# Designing a nanobody against the zinc uptake regulator Zur

The target is Zur from Alphaproteobacteria: MGHAHTSTETKLAKADALCADKGLSLTPLRKRVLELLLESGGPVKAYDLLAALKPDGSAQPPTIYRALDFLTQAGLAHRVEALNAYMACVHGHGDEIAELFICENCGTVREQHAPALPDHTPEGFQISRSVLEHYGRCAQCSNA

The starting nanobody, numbered sequentially along its chain: EVQLVESGGGLVQAGGSLRLSCVASGITLEGRVLAWYRQPPGNERDWVATIDREVKWYADSVKGRFTVSRDNAKNTLYLQMNSLEPEDTATYYCWDYRLDIWGQGTLVTVSS

The two are predicted to dock like this:
Amino acid sequence: MGHAHTSTETKLAKADALCADKGLSLTPLRKRVLELLLESGGPVKAYDLLAALKPDGSAQPPTIYRALDFLTQAGLAHRVEALNAYMACVHGHGDEIAELFICENCGTVREQHAPALPDHTPEGFQISRSVLEHYGRCAQCSNA
Amino acid sequence: EVQLVESGGGLVQAGGSLRLSCVASGITLEGRVLAWYRQPPGNERDWVATIDREVKWYADSVKGRFTVSRDNAKNTLYLQMNSLEPEDTATYYCWDYRLDIWGQGTLVTVSS
Repeated sequence: MGHAHTSTETKLAKADALCADKGLSLTPLRKRVLELLLESGGPVKAYDLLAALKPDGSAQPPTIYRALDFLTQAGLAHRVEALNAYMACVHGHGDEIAELFICENCGTVREQHAPALPDHTPEGFQISRSVLEHYGRCAQCSNA
Repeated sequence: EVQLVESGGGLVQAGGSLRLSCVASGITLEGRVLAWYRQPPGNERDWVATIDREVKWYADSVKGRFTVSRDNAKNTLYLQMNSLEPEDTATYYCWDYRLDIWGQGTLVTVSS
């Protein structure tokens, strides 16, 4: 899985550049949280992020939630509401929208890319980001 | 306009109990990550508790004595404080992680 390591480094470098361009501060802690989300390959609960940081005894819940809020507002992470979990936003700011398929039974999430939707934006509203979420049952849970 | 208004503070003897309330207007509290902080006289604000849906976190100094909860129908965050100690004397604030807004605070004084 050498490409997975390279992919994470590339995405972190892109996140640095994005934050710098927007005048946002991607602190070492914020970057470490993003790295953990990228390495997980799926949604991660705040509890698991705290546990991953806490072996050195430094992380507390406010620290994690502030970092997650920063990442979410910067467009680098997305809160999957049904799972109360977070995942890295891999699509960035291109002309495609992240499309998430969430199994309500097991919590498995599959991400696909979709073309941008037709512009139905209300007059004067400025969209900063969009995500499509679909909820249902995955193939494994449907066969059970 | 979004506002958080704390209440329920007062003077209480050590060993006593109080329940603090934080009523929100302009936002719905359901689903939000919310916290209680406290500021002892002359000191910085200290984290007390966080509620993330049904997940609850507490500072070590209050574990087992304080309970955070939320009543979505009343759009209100609560902090139940039992077995109060003089060291719990502080102004207590509720806080919303996303909007980074604070209430005005409610003073709790615990006498020995």

All structures and effects on binding described here come from computational prediction, not laboratory measurement.

## Asp52Phe and Tyr97Ala

The binder's Asp52, in CDR2, hydrogen-bonds to Zur's Tyr65 and Asn84 and forms a salt bridge with Arg79. Tyr97, in CDR3, rests against Zur's Pro62, Tyr65 and Arg66. Do these substitutions raise predicted binding?

They don't; they lower it sharply, leaving no reliable binding position. Lost polar bonds and lost aromatic packing could both contribute. The starting design remains the template, the best design so far.

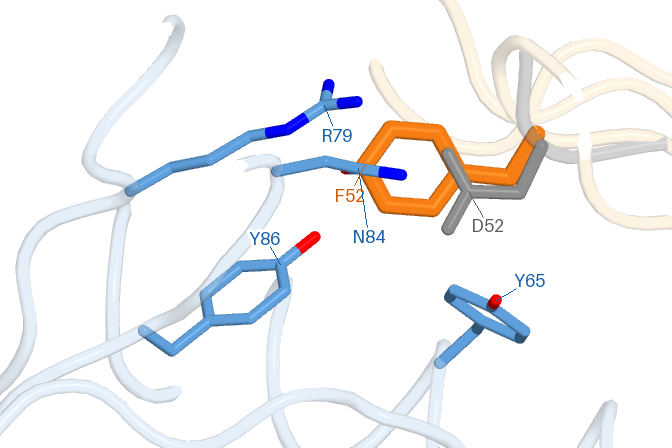
Asp52Phe laid onto the template's pose, with the old side chain gray, the new one orange and Zur's Tyr65, Arg79, Asn84 and Tyr86 blue. Each close-up shows one of several predicted models, with close polar atoms joined by dashes; only those that persist from model to model count as bonds in the text.

## Trp95Thr and Arg98Val

In CDR3, Trp95 lies against Zur's Arg66, and Arg98 forms a salt bridge with Zur's Asp69. Is replacing them favourable or unfavourable for binding?

Neither; the prediction looks neutral, and the template stays. Thr95 makes no lasting contact, while Val98 touches Asp69 without pairing charges. The large ring and the salt bridge both seem dispensable here.

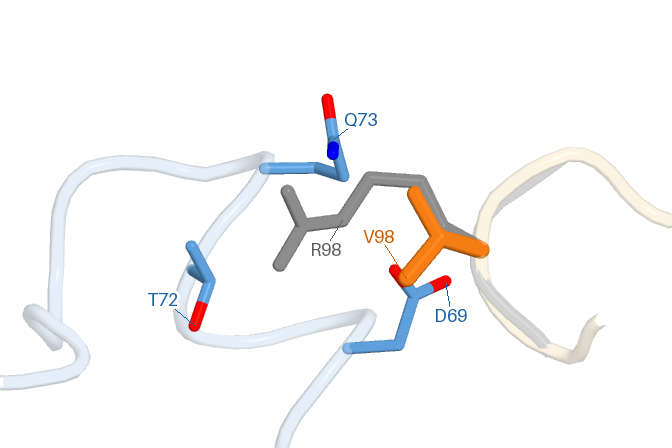
Arg98Val beside Zur's Asp69, Thr72 and Gln73.

## Thr50Phe and Asp52Ser

Both CDR2 residues touch Zur's Tyr65, and Asp52 also pairs with Zur's Arg79. Is binding better after these substitutions?

No, it is predicted to be far worse, with no dependable docking. Serine cannot supply the negative charge, and phenylalanine may crowd Tyr65.

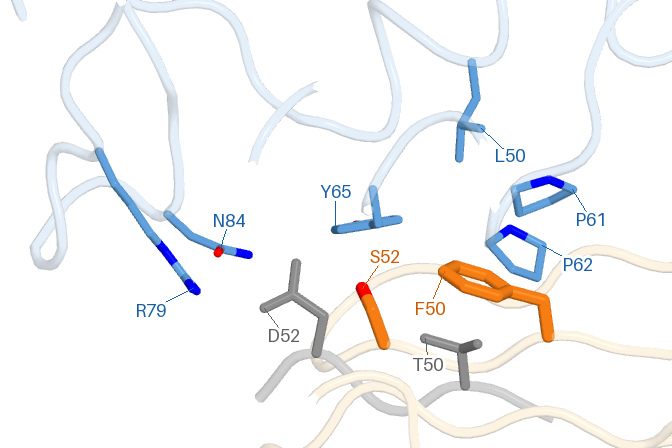
Thr50Phe and Asp52Ser among Zur's Pro61, Tyr65, Arg79 and Asn84.

## Lys56Thr and Tyr97Thr

Lys56, in CDR2, has no stable contact, while the binder's Tyr97 meets Zur's Pro62, Tyr65 and Arg66. Is this variant predicted to improve on the template?

Yes, it is an improvement and becomes the template. Thr97 still touches Tyr65 and Arg66 and adds a backbone hydrogen bond to Arg66. The binder's Tyr37 and Trp95 now reach Pro62, and its Trp47 reaches Zur's Gln60. A smaller residue at 97 may let the surfaces settle closer, though this trial cannot separate the two substitutions.

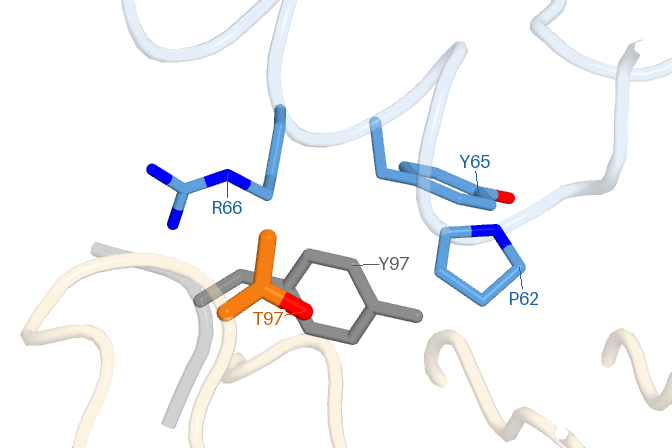
Tyr97Thr with Zur's Pro62, Tyr65 and Arg66.

## Glu54Tyr and Thr97Phe

Glu54, in CDR2, has no regular partner, and the binder's Thr97 sits against Zur's Tyr65 and Arg66. How do aromatic replacements affect affinity?

Predicted affinity decreases steeply, and the binder's placement becomes uncertain. A ring at 97 may undo the closer fit, but the starting design accommodates tyrosine there, so bulk alone is an incomplete explanation. Tyr54 may also contribute.

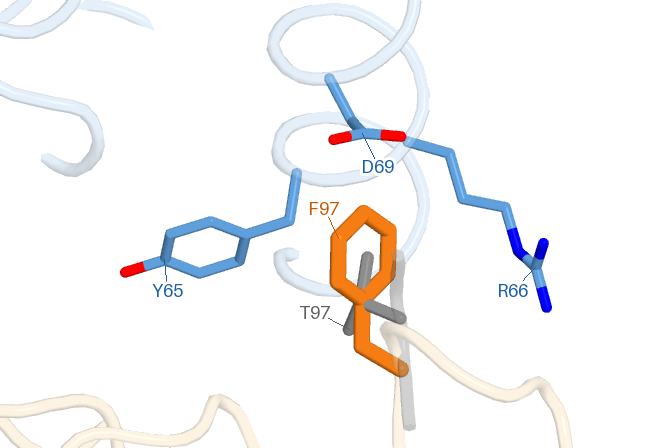
Thr97Phe near Zur's Tyr65, Arg66 and Asp69.

## Glu30Ser and Thr56Lys

Neither Glu30 in CDR1 nor Thr56 in CDR2 consistently touches Zur. Might this variant be expected to bind more poorly?

No; predicted binding is similar, and the template is kept. Neither new residue engages the target. Since restoring Lys56 has no apparent cost, the earlier gain probably comes from Tyr97Thr.

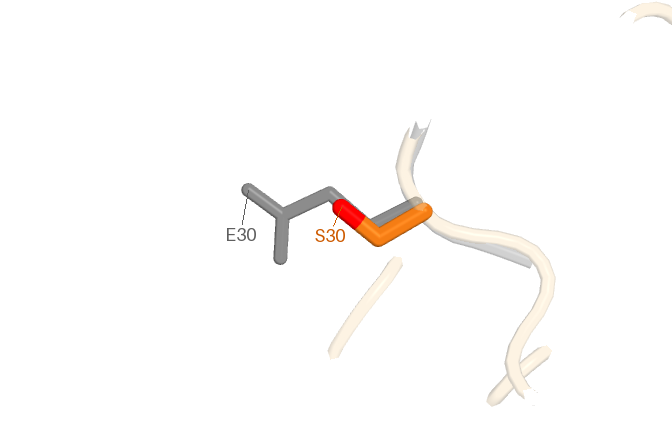
Glu30Ser, with no target residue near enough to draw.

## Thr50Tyr and Asp52Leu

The binder's Thr50 and Asp52 both lie against Zur's Tyr65, with the aspartate also bonding to Zur's Arg79 and Asn84. Do these substitutions raise binding?

They don't; modelled binding falls greatly, and no clear arrangement emerges. Leucine resembles aspartate in shape but cannot make its polar bonds, and tyrosine may be too large for position 50.

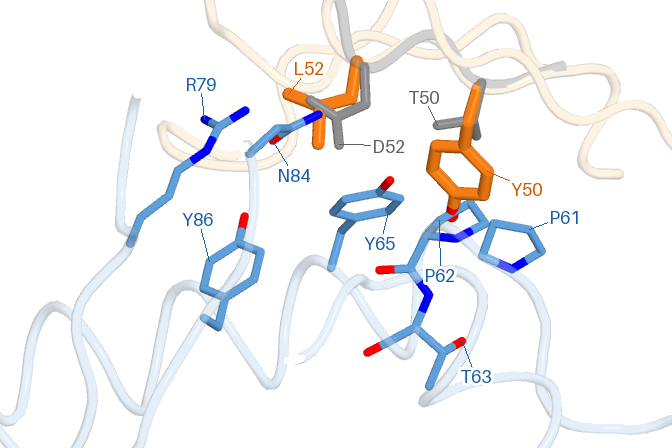
Thr50Tyr and Asp52Leu laid onto the template's pose near Zur's Pro61, Tyr65, Arg79 and Asn84.

## Thr50Gln and Arg98Pro

The binder's Thr50 touches Zur's Tyr65, while Arg98 lies along Zur's Asp69 and pairs with its charge. Are the substitutions favourable or unfavourable?

Strongly unfavourable in the prediction, which gives no trustworthy complex. Valine was tolerated at 98 on the earlier template, so the lost salt bridge is probably not the whole cause. Proline may distort CDR3, or glutamine may fit poorly beside Tyr65.

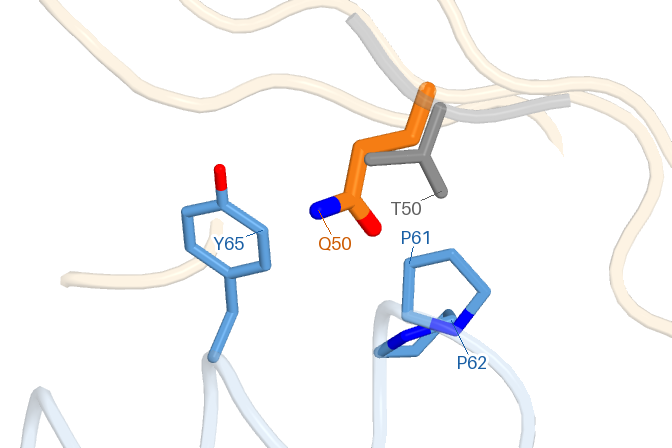
Thr50Gln with Zur's Pro61, Pro62 and Tyr65.

## Val33Tyr and Trp57Leu

Val33, in CDR1, touches Zur's Tyr65. Trp57, in CDR2, covers Zur's Ala46, Tyr47, Leu50, Pro61 and Tyr65. Is binding better after these substitutions?

No, it is computed to be much worse, without a settled orientation. Leucine may cover this largely hydrophobic patch poorly, and Tyr33 may crowd Tyr65.

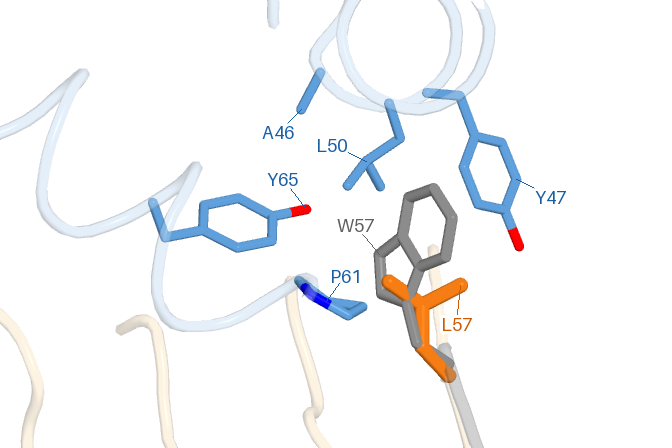
Trp57Leu against Zur's Ala46, Tyr47, Leu50, Pro61 and Tyr65.

## Trp57Asp and Arg98Tyr

The binder's Trp57 covers that same patch, and its Arg98 pairs with Zur's Asp69. Is this variant predicted to be an improvement?

No, it is a large step backward, and its contacts cannot be assigned reliably. Burying a charge against hydrophobic residues is likely costly, and tyrosine at 98 may add to the penalty.

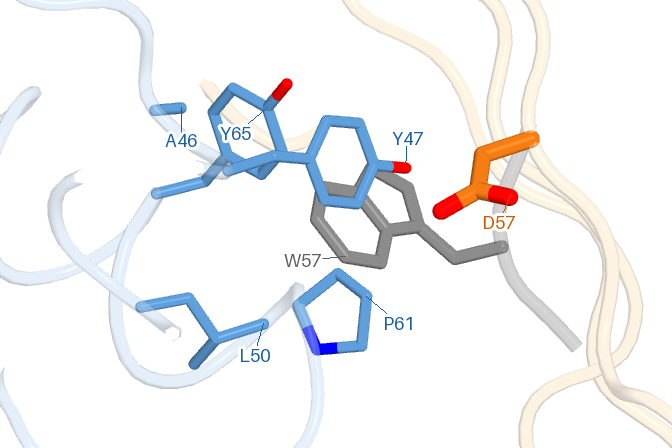
Trp57Asp facing Zur's Ala46, Tyr47, Leu50, Pro61 and Tyr65.

## Val33Ser and Arg98Ser

The binder's Val33 and Arg98 contact Zur's Tyr65 and Asp69, respectively. What effect do two serines have on affinity?

Predicted affinity decreases greatly, with no convincing docking. Small, polar serine may lose nonpolar contact that valine can provide at either position.

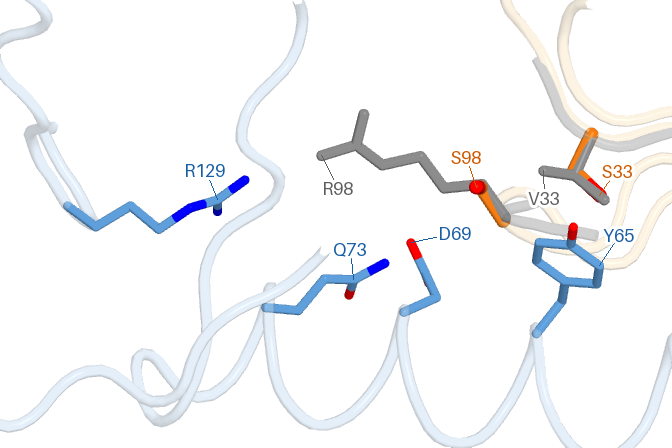
Val33Ser and Arg98Ser laid onto the template's pose, with Zur's Tyr65, Asp69, Gln73 and Arg129.

## Gly31Leu and Asp100Thr

Gly31, in CDR1, makes a backbone hydrogen bond to Zur's Arg79. Asp100, in CDR3, forms a salt bridge with Zur's Arg66. Might this variant bind more poorly?

No; similar binding is expected, and the template stays. Thr100 still touches Arg66, while Leu31 has no lasting contact. The binder's Asp52 and Arg53 lose touch with Zur's Asn84, and Arg53 loses its hydrogen bond to the backbone of Zur's Glu81. These interactions appear to add little overall.

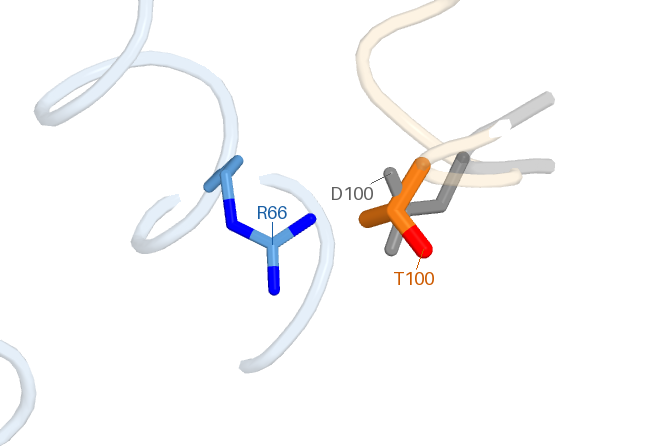
Asp100Thr beside Zur's Arg66.

## Gly31Leu and Trp57Phe

The binder's Gly31 bonds to Zur's Arg79, and Trp57 spans the patch around Zur's Tyr47. Is this pair favourable or unfavourable for binding?

Favourable, by prediction, and the variant becomes the template. Phe57 gives up Zur's Ala46 but keeps Tyr47, Leu50, Pro61 and Tyr65, and the binder's Thr50 now reaches Pro61. Leu31 again lacks a stable contact, and the same links to Zur's Asn84 and Glu81 disappear. The previous neutral result with Leu31 hints that the smaller ring fits better, although neither substitution is tested alone.

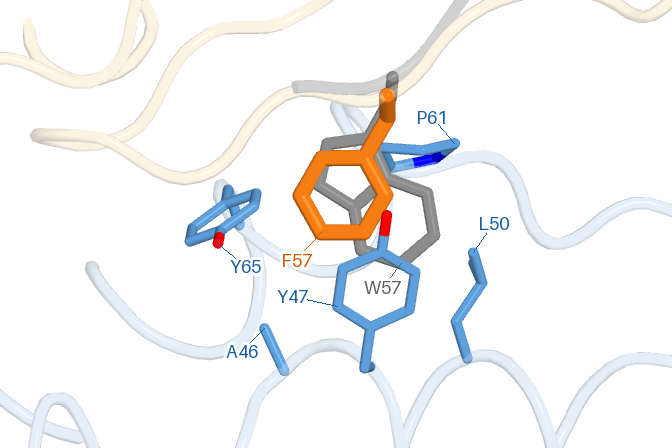
Trp57Phe with Zur's Ala46, Tyr47, Leu50, Pro61 and Tyr65.

## Asp52Trp and Thr56Met

The binder's Asp52 still bonds to Zur's Tyr65 and Arg79, and its Thr56 now makes a backbone hydrogen bond to Zur's Tyr47. Do these substitutions raise binding?

They don't; predicted binding drops sharply, and the binder has no well-defined position. Tryptophan removes the charge and probably crowds the site, though methionine's share is unknown.

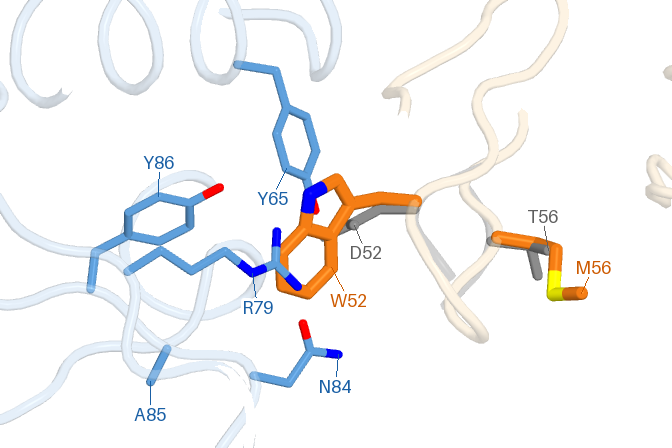
Asp52Trp and Thr56Met laid onto the template's pose, with Zur's Tyr65, Arg79, Asn84 and Tyr86.

## Arg53Gly and Thr56Lys

In CDR2, Arg53 forms a salt bridge with Zur's Glu81 but sits near Zur's positively charged Arg79. The binder's Thr56 bonds to Zur's Tyr47. Is binding better after these substitutions?

No, it is predicted to be worse. Neither Gly53 nor Lys56 holds a contact. Losing the salt bridge may outweigh any relief from repulsion. Lys56, though tolerated earlier, may also matter now that there is a hydrogen bond to lose.

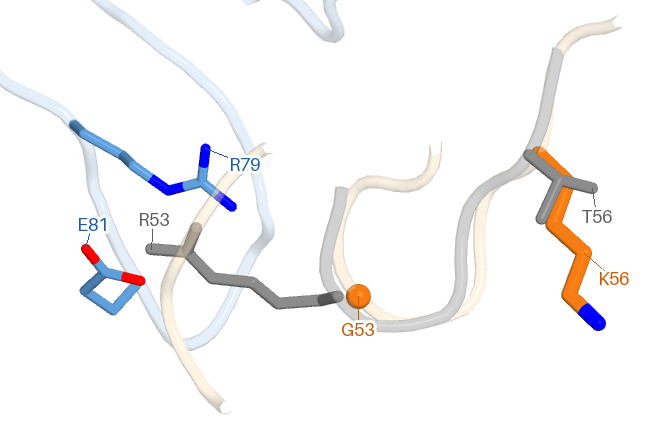
Arg53Gly and Thr56Lys, with Zur's Arg79 and Glu81.

## What Zur wants from a binder

The best design carries Gly31Leu, Lys56Thr, Trp57Phe and Tyr97Thr: EVQLVESGGGLVQAGGSLRLSCVASGITLELRVLAWYRQPPGNERDWVATIDREVTFYADSVKGRFTVSRDNAKNTLYLQMNSLEPEDTATYYCWDTRLDIWGQGTLVTVSS

It is predicted to bind far better than the start, with moderate confidence in the modelled interface.

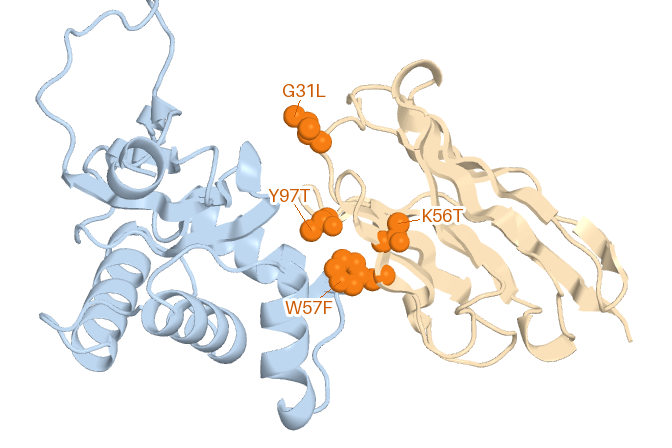
The final complex, with Zur pale blue, the binder pale orange and side chains that differ from the start as orange spheres.

The predictions favour surrounding Zur's Tyr65 with compact binder residues: Val33, Thr50, Asp52 and Thr97. They also favour an aromatic ring at binder position 57, with phenylalanine in the best design, over Zur's Tyr47, Leu50 and Pro61. The binder's framework residues Tyr37 and Trp47, never varied, cover Zur's Pro62.

Charge pairing appears most useful in CDR2, where Asp52 and Arg53 meet Zur's Arg79 and Glu81. The CDR3 salt bridges seem more negotiable, since variants with Val98 or Thr100 keep contact and fare about the same.

The predictions discourage replacing the binder's Asp52, enlarging positions 33, 50 or 97, removing the ring at 57, or shrinking both 33 and 98 to serine. Each warning rests on paired substitutions, so the role of any single position remains an inference.